# Questions at a Helical Groove: Mutations in a Minibinder for a Carboxymuconolactone Decarboxylase-like Protein

What stands out most where this binder sits? A phenylalanine near the start of the target, a greasy ring with arginines close by. The target is a carboxymuconolactone decarboxylase-like domain-containing protein from the Bacteroidota/Chlorobiota group, and the binder is a 79-residue minibinder. All structures and binding changes here are computed by a model that scores predicted interfaces; none is measured.

Target sequence: MLRPFLRRALSRTEASLGVPVDYLRYVADHDPAALLKFGLLQPATAHRKVLPPEVYHAARIAATQAADCGTCVQVEVNAARASGVAPEAIRAVLAGEPLSVPEADAVSFARMTAGGEDPTEPRQRLRERFGDRGVVELALAVATAQAYPTIKRALGFATACSRVEVEV

Starting binder: MTLSEILDAILNSEEFQKDFQEAKAKSSGSFSDIFLKVFDKHLEEAFNKIDDFDDEDEEFADEAVEIFNRLSLILLKLD

Computed backbone of the complex, before any changes:
Amino acid sequence: MLRPFLRRALSRTEASLGVPVDYLRYVADHDPAALLKFGLLQPATAHRKVLPPEVYHAARIAATQAADCGTCVQVEVNAARASGVAPEAIRAVLAGEPLSVPEADAVSFARMTAGGEDPTEPRQRLRERFGDRGVVELALAVATAQAYPTIKRALGFATACSRVEVEV
Amino acid sequence: MTLSEILDAILNSEEFQKDFQEAKAKSSGSFSDIFLKVFDKHLEEAFNKIDDFDDEDEEFADEAVEIFNRLSLILLKLD
């Protein structure tokens, strides 16, 4: 009876995200405890107290672009829209167009962090604007944004999604 | 009876606690795996007693997500 519960919860998650979650079904089928423990990542993914949603989601989208194919970026775009981020701002992040200063710094922070560079200058400007708590939120946002594409790729579910067009 | 009430009834029952302690004594596996195996048995027995159950109901889907989250927190404390 546990397996139908997990599969129904994943179907609800899939509907909410707007993308397939077959990689999570694979985990459910082979290690239900691992799936349940992986679900504990969600509170960390959602942790935002001091950052505006535009800054937070710009970092998440940029970190995900650095790590993945279009389905994981689509999840982050959908989450940004659900948080009230304007479509124009989302499109600007995706296309690499000019952004407001705090959003541009968040994108630079995320891309440098994801690429293994120390994001010294954008981190300092973000700290000046949002404090140490804002920097902690950005660090958590980048790390958790990369976790999903990483496990998906490790399990072999990322090979078909490199050509997915992201819709805003 | 909601799925949350079924979960509480199982977890608070003497039968579940006894089965879980016995399974822990017999197994060298992780407590998370043992918990889920014993819980699944009791969950199946509880659902076998429910007449008009519809697992495609939208309320069931919302409750399933809530149960998922509750189980995740329980497993955190076991390991």
């Amino acid at each position: 009876m546990l397996r139908p519960f997990l599969r129904r919860a994943l179907s609800r998650t899939e509907a909410s995200l707007g993308v397939p979650v077959d990689y999570l079904r694979y985990v459910a089928d082979h290690d239900p405890a691992a799936l349940l423990k992986f679900g504990l990542l969600q509170p960390a993914t959602a942790h935002r107290k001091v950052l505006p949603p535009e800054v937070y989601h710009a970092a998440r989208i940029a970190a995900t672009q650095a790590a993945d194919c279009g389905t994981c970026v689509q999840v982050e775009v959908n989450a940004a829209r659900a948080s009230g981020v304007a479509p124009e701002a989302i499109r600007a992040v995706l296309a690499g167009e000019p952004l407001s200063v705090p959003e541009a710094d968040a994108v630079s922070f995320a891309r440098m962090t994801a690429g293994g560079e120390d994001p010294t200058e954008p981190r300092q400007r973000l700290r000046e604007r949002f404090g140490d708590r804002g920097v902690v939120e950005l660090a958590l946002a980048v790390a958790t944004a990369q976790a999903y594409p990483t496990i998906k790729r490790a399990l072999g579910f990322a090979t078909a999604c490199s050509r997915v067009e992201v819709e805003v | 009876m909601t799925l949350s009430e079924i979960l509480d009834a199982i977890l608070n029952s003497e039968e579940f606690q006894k089965d879980f302690q016995e399974a822990k004594a017999k197994s060298s596996g992780s407590f998370s795996d043992i918990f889920l195996k014993v819980f699944d048995k009791h969950l199946e027995e509880a659902f076998n007693k429910i007449d008009d159950f519809d697992d495609e109901d939208e309320e069931f889907a919302d409750e399933a997500v809530e149960i998922f989250n509750r189980l995740s927190l329980i497993l955190l404390k076991l390991d």

How does the starting binder meet this site? That phenylalanine is the target's F5. Binder residues L3, L43, F47, F60 and A64 pack on it. Binder E58 and D62 form salt bridges with the target's R12, while binder L36, F68, L71 and L75 cover a second greasy patch around the target's L36. Each mutant below is compared with the running best, which at first is this starting design.

## I67L

Does I67L make this a weaker binder of the target? No, a stronger one is predicted, and L67 is carried forward. Position 67 is in the binder's helix 4. I67 has no steady contact with the target, whereas L67 packs on the target's F5. The added greasy contact probably helps.

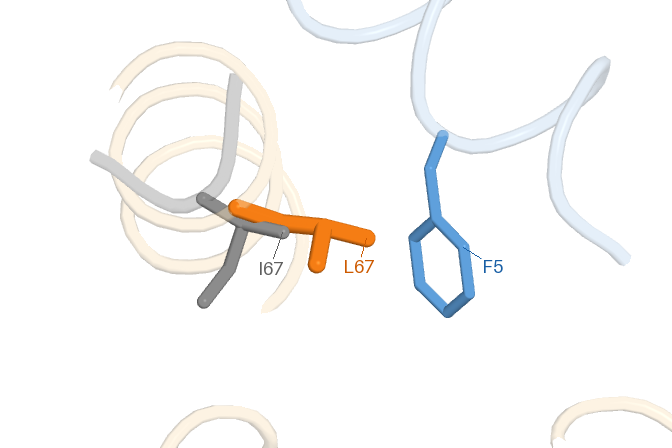
Close-up of I67L, with the target's F5 drawn; the old side chain is gray, the new one orange and the target blue. Each close-up shows one of several predicted models, with close polar atoms joined by dashes; the description keeps to bonds found in a majority of the models.

## L36F, E44L and D62N

True or false: L36F, E44L and D62N together make the binder a weaker binder of the target. True, it becomes far weaker by prediction, so the running best stays. In the running best, binder L36 packs on the target's L2, P32, A33 and L36, binder E44 packs on M1, and binder D62 pairs with R12. The model finds no reliable pose for the mutant, so its new contacts are unknown. One likely factor is that N62 has no charge to offer the target's R12, but the three mutations are not separated.

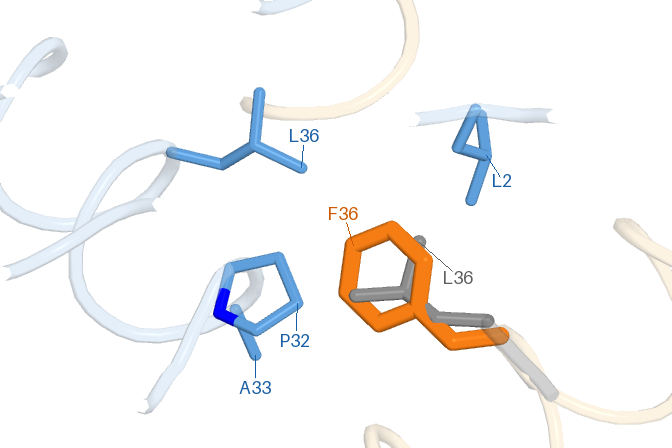
Close-up of L36F, with the target's L2, P32, A33 and L36 drawn.

## D33E and E58Y

Do D33E and E58Y render the binder less effective at binding the target? Yes, less effective, the model predicts, and neither is kept. On helix 3, D33 sits near the target's D31, an unfavorable pairing of like charges that E33 preserves. At the start of helix 4, E58 forms a salt bridge with the target's R8, while Y58 finds no steady contact. Losing that charge pair plausibly hurts. Binder F53 also lets go of M1, and binder F60 and A61 let go of R8.

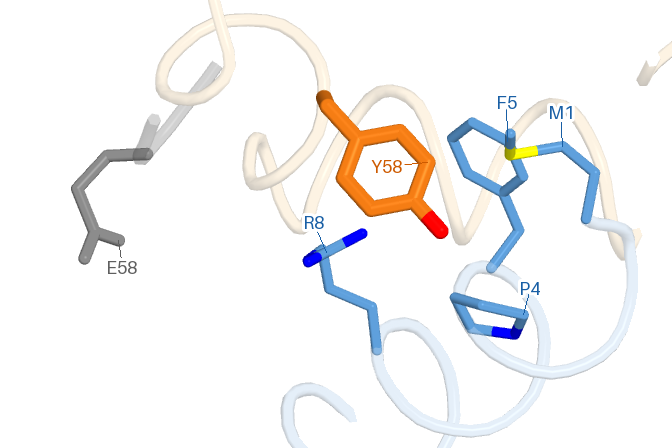
Close-up of E58Y, the old binder laid onto the new pose, with the target's M1, P4, F5 and R8 drawn.

## L43I and E56Y

Is it correct to say that the L43I and E56Y variant outperforms the running best in binding the target? Incorrect; it is predicted to underperform, and the running best stands. L43, in helix 3, packs on the target's M1 and F5, but I43 keeps only M1. In the loop, residue 56 just grazes the target's R8 as either glutamate or tyrosine. Binder F53 loses M1 as well. The reduced greasy contact may explain the drop, though the pair is not tested apart.

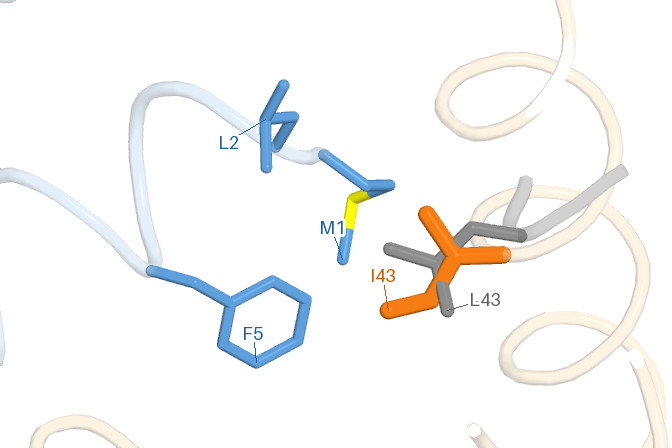
Close-up of L43I, with the target's M1, L2 and F5 drawn.

## S32V and D62Y

True or false: with S32V and D62Y, the binder no longer binds the target as well as the running best. True, it is predicted to bind far less well, and both mutations are dropped. Binder S32 hydrogen-bonds to the target's K37, and binder D62 forms a salt bridge with R12. Valine cannot hydrogen-bond through its side chain and tyrosine carries no negative charge, so both polar links are probably lost. The mutant's pose is too uncertain to show what replaces them.

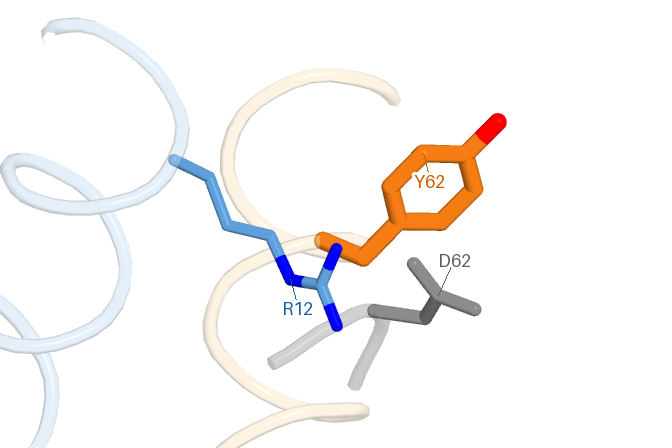
Close-up of D62Y, with the target's R12 drawn.

## L43W, A61Y and L73M

Do L43W, A61Y and L73M make this a weaker binder of the target? Yes, far weaker in the model's estimate, and the running best is unchanged. L43 packs on the target's M1 and F5, A61 on R8, and L73 lies at the fringe near L40. No dependable pose emerges for the mutant. W43 and Y61 are much larger than the residues they replace, so crowding is a reasonable suspicion, but no single mutation can be blamed.

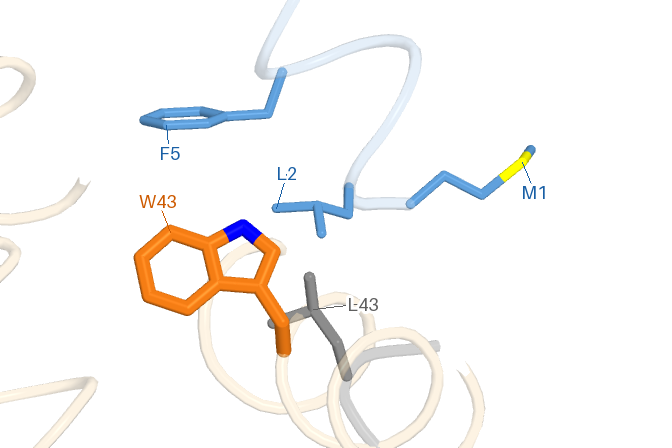
Close-up of L43W, with the target's M1, L2 and F5 drawn.

## F60M, A61D and L67W

True or false: F60M, A61D and L67W make the binder a weaker binder of the target. True, it becomes far weaker by prediction, and none is carried forward. All three positions are in helix 4: F60 packs on the target's F5 and R8, A61 on R8, and L67 on F5. The model cannot place the mutant with confidence. The bulk of W67 may be hard to fit where leucine sits, yet the other two mutations could matter just as much.

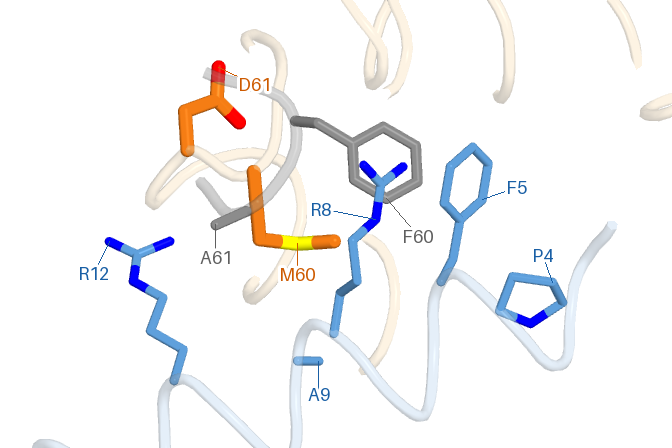
Close-up of F60M and A61D, with the target's P4, F5, R8, A9 and R12 drawn.

## A64T, F68W and S72A

Do A64T, F68W and S72A render the binder less effective at binding the target? Yes, far less effective is the prediction, and the running best remains. This time the pose is clear. T64 keeps the target's F5 and A9 but not R8. W68 still packs on L6, A9, L35 and L36, swaps G39 for L10, and adds a hydrogen bond to the backbone of L36. A72 packs on L36 and L40 but cannot make the side-chain hydrogen bond that S72 makes to the backbone of L36. That loss may contribute, though the contacts alone do not account for so large a fall.

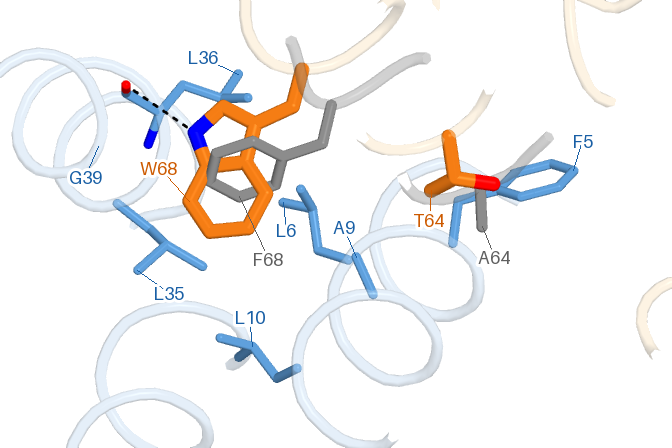
Close-up of F68W and A64T, with the target's F5, L6, A9, L10, L35, L36 and G39 drawn.

## F47W, F53W and S72F

Is it correct to say that the F47W, F53W and S72F variant outperforms the running best in binding the target? Incorrect; it is predicted to underperform badly, so nothing changes. Binder F47 packs on the target's M1 and F5, F53 packs on M1, and S72 hydrogen-bonds to the backbone of L36 while packing on L40. The modelled pose is unreliable. F72 cannot supply the serine's hydrogen bond, which is one probable cost among three untangled changes.

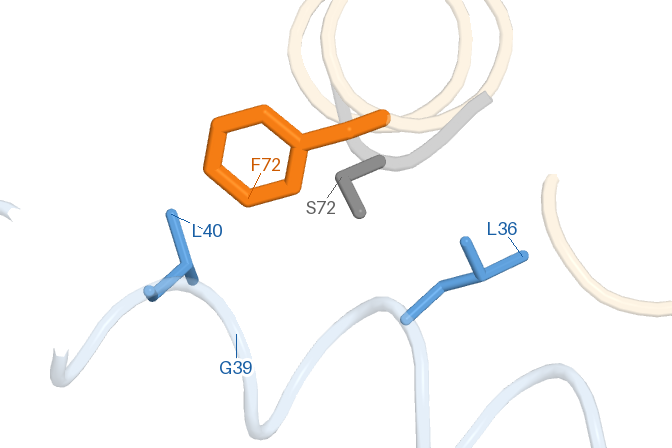
Close-up of S72F, with the target's L36, G39 and L40 drawn.

## A64S

True or false: with A64S, the binder no longer binds the target as well as the running best. False; it is predicted to bind about as well, and the running best keeps A64. A64 packs on the target's F5, R8 and A9, while S64 holds on to R8 and A9. Serine is nearly as small as alanine, which probably explains why it is tolerated.

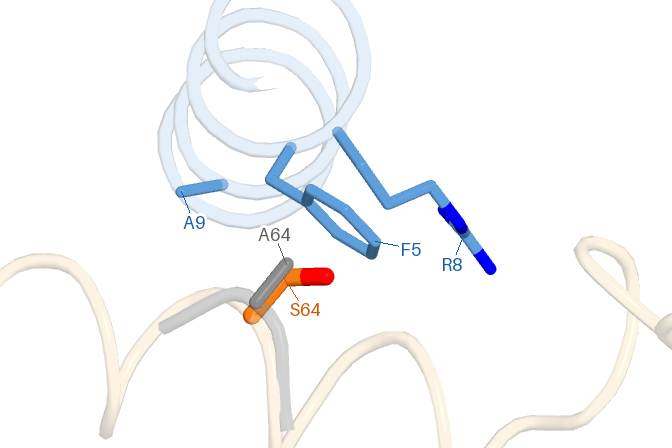
Close-up of A64S, with the target's F5, R8 and A9 drawn.

## L73Q

Does L73Q make this a weaker binder of the target? No, predicted binding is essentially unchanged, and L73 stays. Either residue only brushes the target's L40. With so little contact at stake, swapping a greasy side chain for a polar one probably matters little.

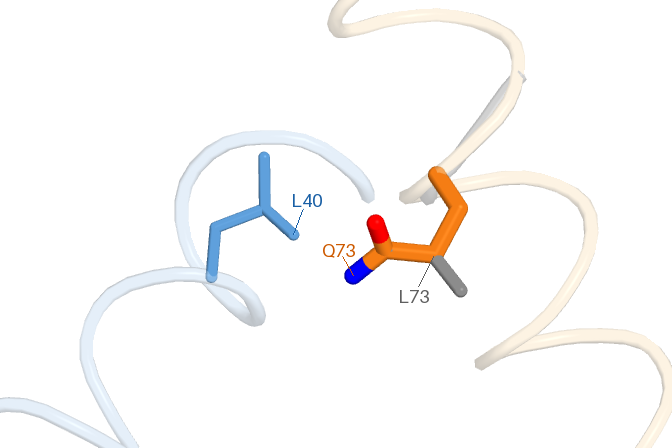
Close-up of L73Q, with the target's L40 drawn.

## D57S, A64S and L76A

True or false: D57S, A64S and L76A make the binder a weaker binder of the target. False, it becomes a far stronger binder by prediction, and all three mutations join the running best. S57 gains a backbone hydrogen bond to the target's R8, S64 packs on F5, R8 and A9 as A64 does, and A76 gives up most of the contact with L40. Nearby, binder D55 pairs with R7 and binder E56 with R7 and R8, while binder L3 leaves F5. The new charge pairs around the arginines may drive the gain. A64S alone is neutral, so the benefit likely needs D57S, L76A or a combination.

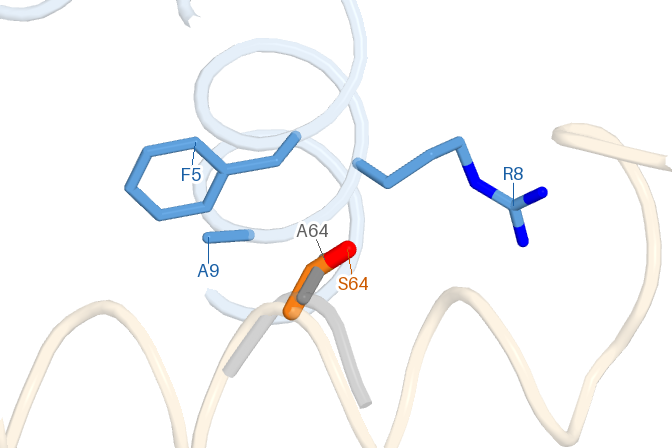
Close-up of A64S, with the target's F5, R8 and A9 drawn.

## D55I, E58D and L75V

Do D55I, E58D and L75V render the binder less effective at binding the target? Yes, less effective, according to the model, and the running best holds. I55 keeps its backbone hydrogen bond to the target's R8 but loses the salt bridge with R7, since isoleucine is uncharged. D58 retains both its links to R12. V75 still packs on K37 but no longer on A33 or L36. Binder E56 also loses its salt bridges and S32 its hydrogen bond to K37. Lost charge pairing is a likely contributor, but the shares are unknown.

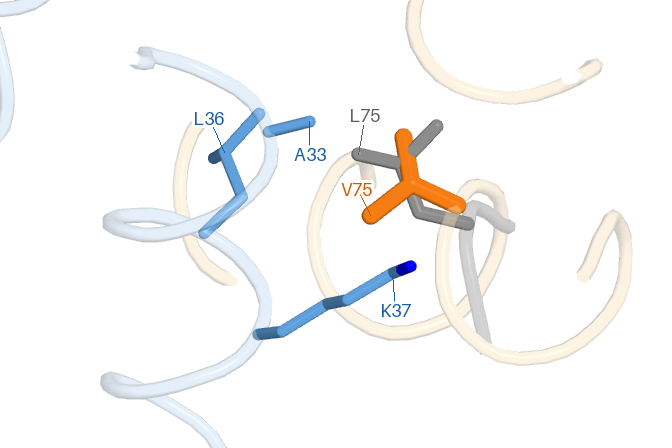
Close-up of L75V, with the target's A33, L36 and K37 drawn.

## E44I, F53L and E58K

Is it correct to say that the E44I, F53L and E58K variant outperforms the running best in binding the target? Incorrect; it is predicted to fall far short, and it is set aside. Binder E44 and F53 pack on the target's M1, and E58 forms a salt bridge with R12. No trustworthy pose is available for the mutant. K58 would bring a positive charge to a positively charged region, so repulsion is a plausible part of the loss.

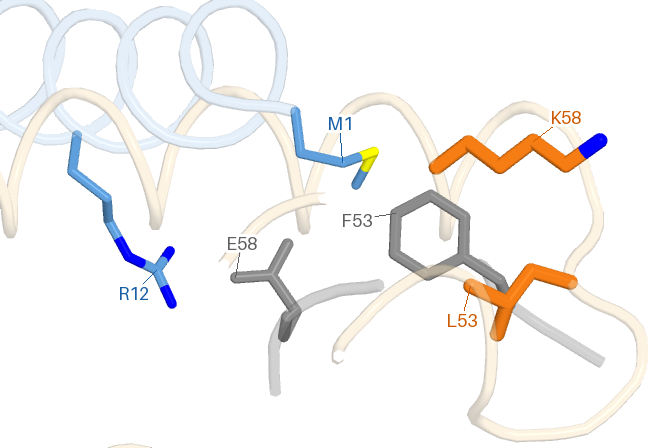
Close-up of E58K and F53L, the variant laid onto the earlier design's pose, with the target's M1 and R12 drawn.

## D55E and E66K

True or false: with D55E and E66K, the binder no longer binds the target as well as the running best. False; it is predicted to bind better, and both mutations are carried forward. E55 gives up the salt bridge with the target's R7, packs on P4 and keeps its backbone hydrogen bond to R8. Residue 66 has no steady contact before or after. Elsewhere, binder L7 gains F5 and L43 gains L2 and F5, while E56 loses its salt bridge with R8 and L71 loses F5. The added greasy contacts may outweigh the losses, but which mutation matters is unresolved.

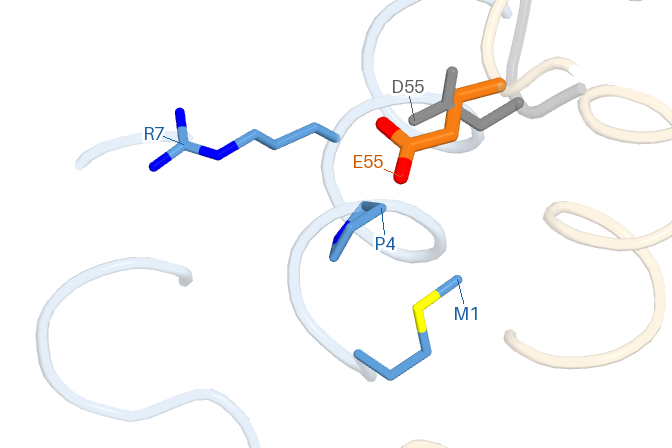
Close-up of D55E, with the target's M1, P4 and R7 drawn.

## A76G

Does A76G make this a weaker binder of the target? No, predicted binding is about the same, and A76 stays. Alanine and glycine alike only skim the target's L40. Both are tiny, so little contact is available to lose.

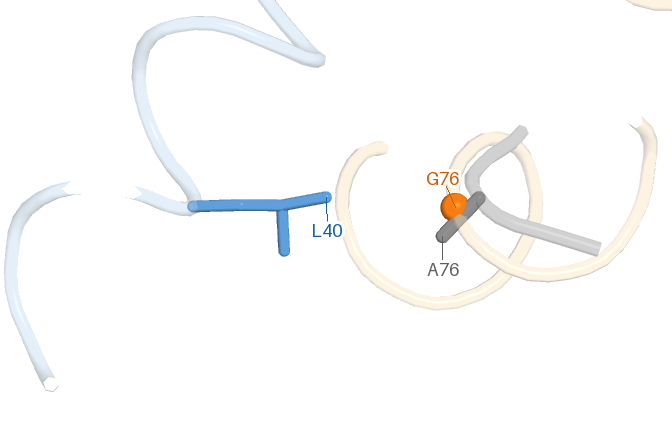
Close-up of A76G, with the target's L40 drawn.

## L7M and S64Y

True or false: L7M and S64Y make the binder a weaker binder of the target. True, it becomes far weaker by prediction, and the running best stands. M7 loses the contact L7 has with the target's F5. Y64 still packs on F5, R8 and A9, but the hydrogen bond from S64 to the backbone of F5 is gone. In the loop, binder E55 and E56 lose their backbone hydrogen bonds to R8. Tyrosine's far greater size may disturb this close fit, though L7M could share the blame.

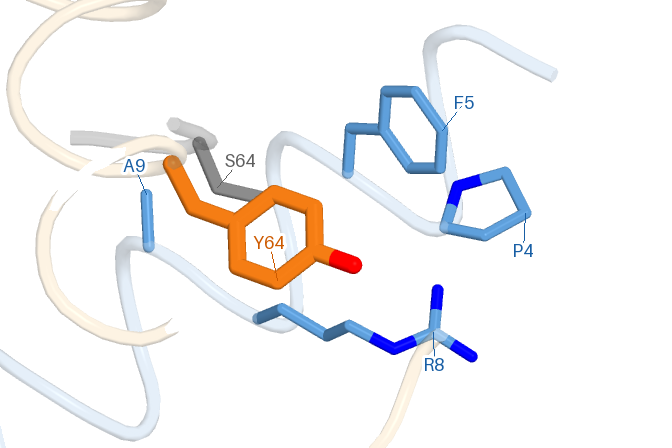
Close-up of S64Y, with the target's P4, F5, R8 and A9 drawn.

## The overall best

Which design comes out on top? The one carrying I67L, D57S, A64S, L76A, D55E and E66K, predicted to bind far better than the start.

Final binder: MTLSEILDAILNSEEFQKDFQEAKAKSSGSFSDIFLKVFDKHLEEAFNKIDDFDEESEEFADESVKLFNRLSLILAKLD

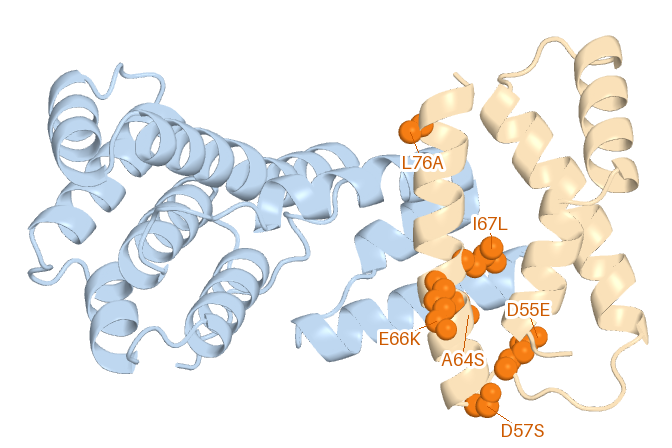
The whole final complex, with the target pale blue, the binder pale orange, and the side chains that differ from the start shown as orange spheres.

## What does this target want from a binder?

Which positions carry the greasy contacts? Binder L7, L43, F47, F53, F60 and L67 surround the target's M1 and F5. Binder L36, F68, L71 and L75 cover the patch around the target's L36. The predictions favor keeping these side chains greasy and close to their present size. I67L is the clearest support, because it is tested alone; the replacements at the other positions come only in groups.

Where does charge belong? Near the target's arginines, the predictions favor acids at binder 58 and 62. Every variant that removes either acid does worse, though always alongside other mutations. Aspartate at 58 keeps its contacts, so its own effect remains open. In the loop, glutamate at 55 sits in the best design, and the backbone hydrogen bonds to R8 from residues 55 to 57 look worth preserving.

Where should side chains be small or polar? Position 64 accepts alanine or serine, while threonine and tyrosine appear only in far weaker combinations. Binder S72 offers a hydrogen bond to the backbone of the target's L36, and both variants that remove it fare far worse, again in company. At the fringe near the target's L40, positions 73 and 76 tolerate change.

What is best avoided? The predictions advise against a positive charge facing the arginines, neutral replacements for the acids at 58 and 62, and bulky aromatics in place of small residues in the tightly packed part of helix 4.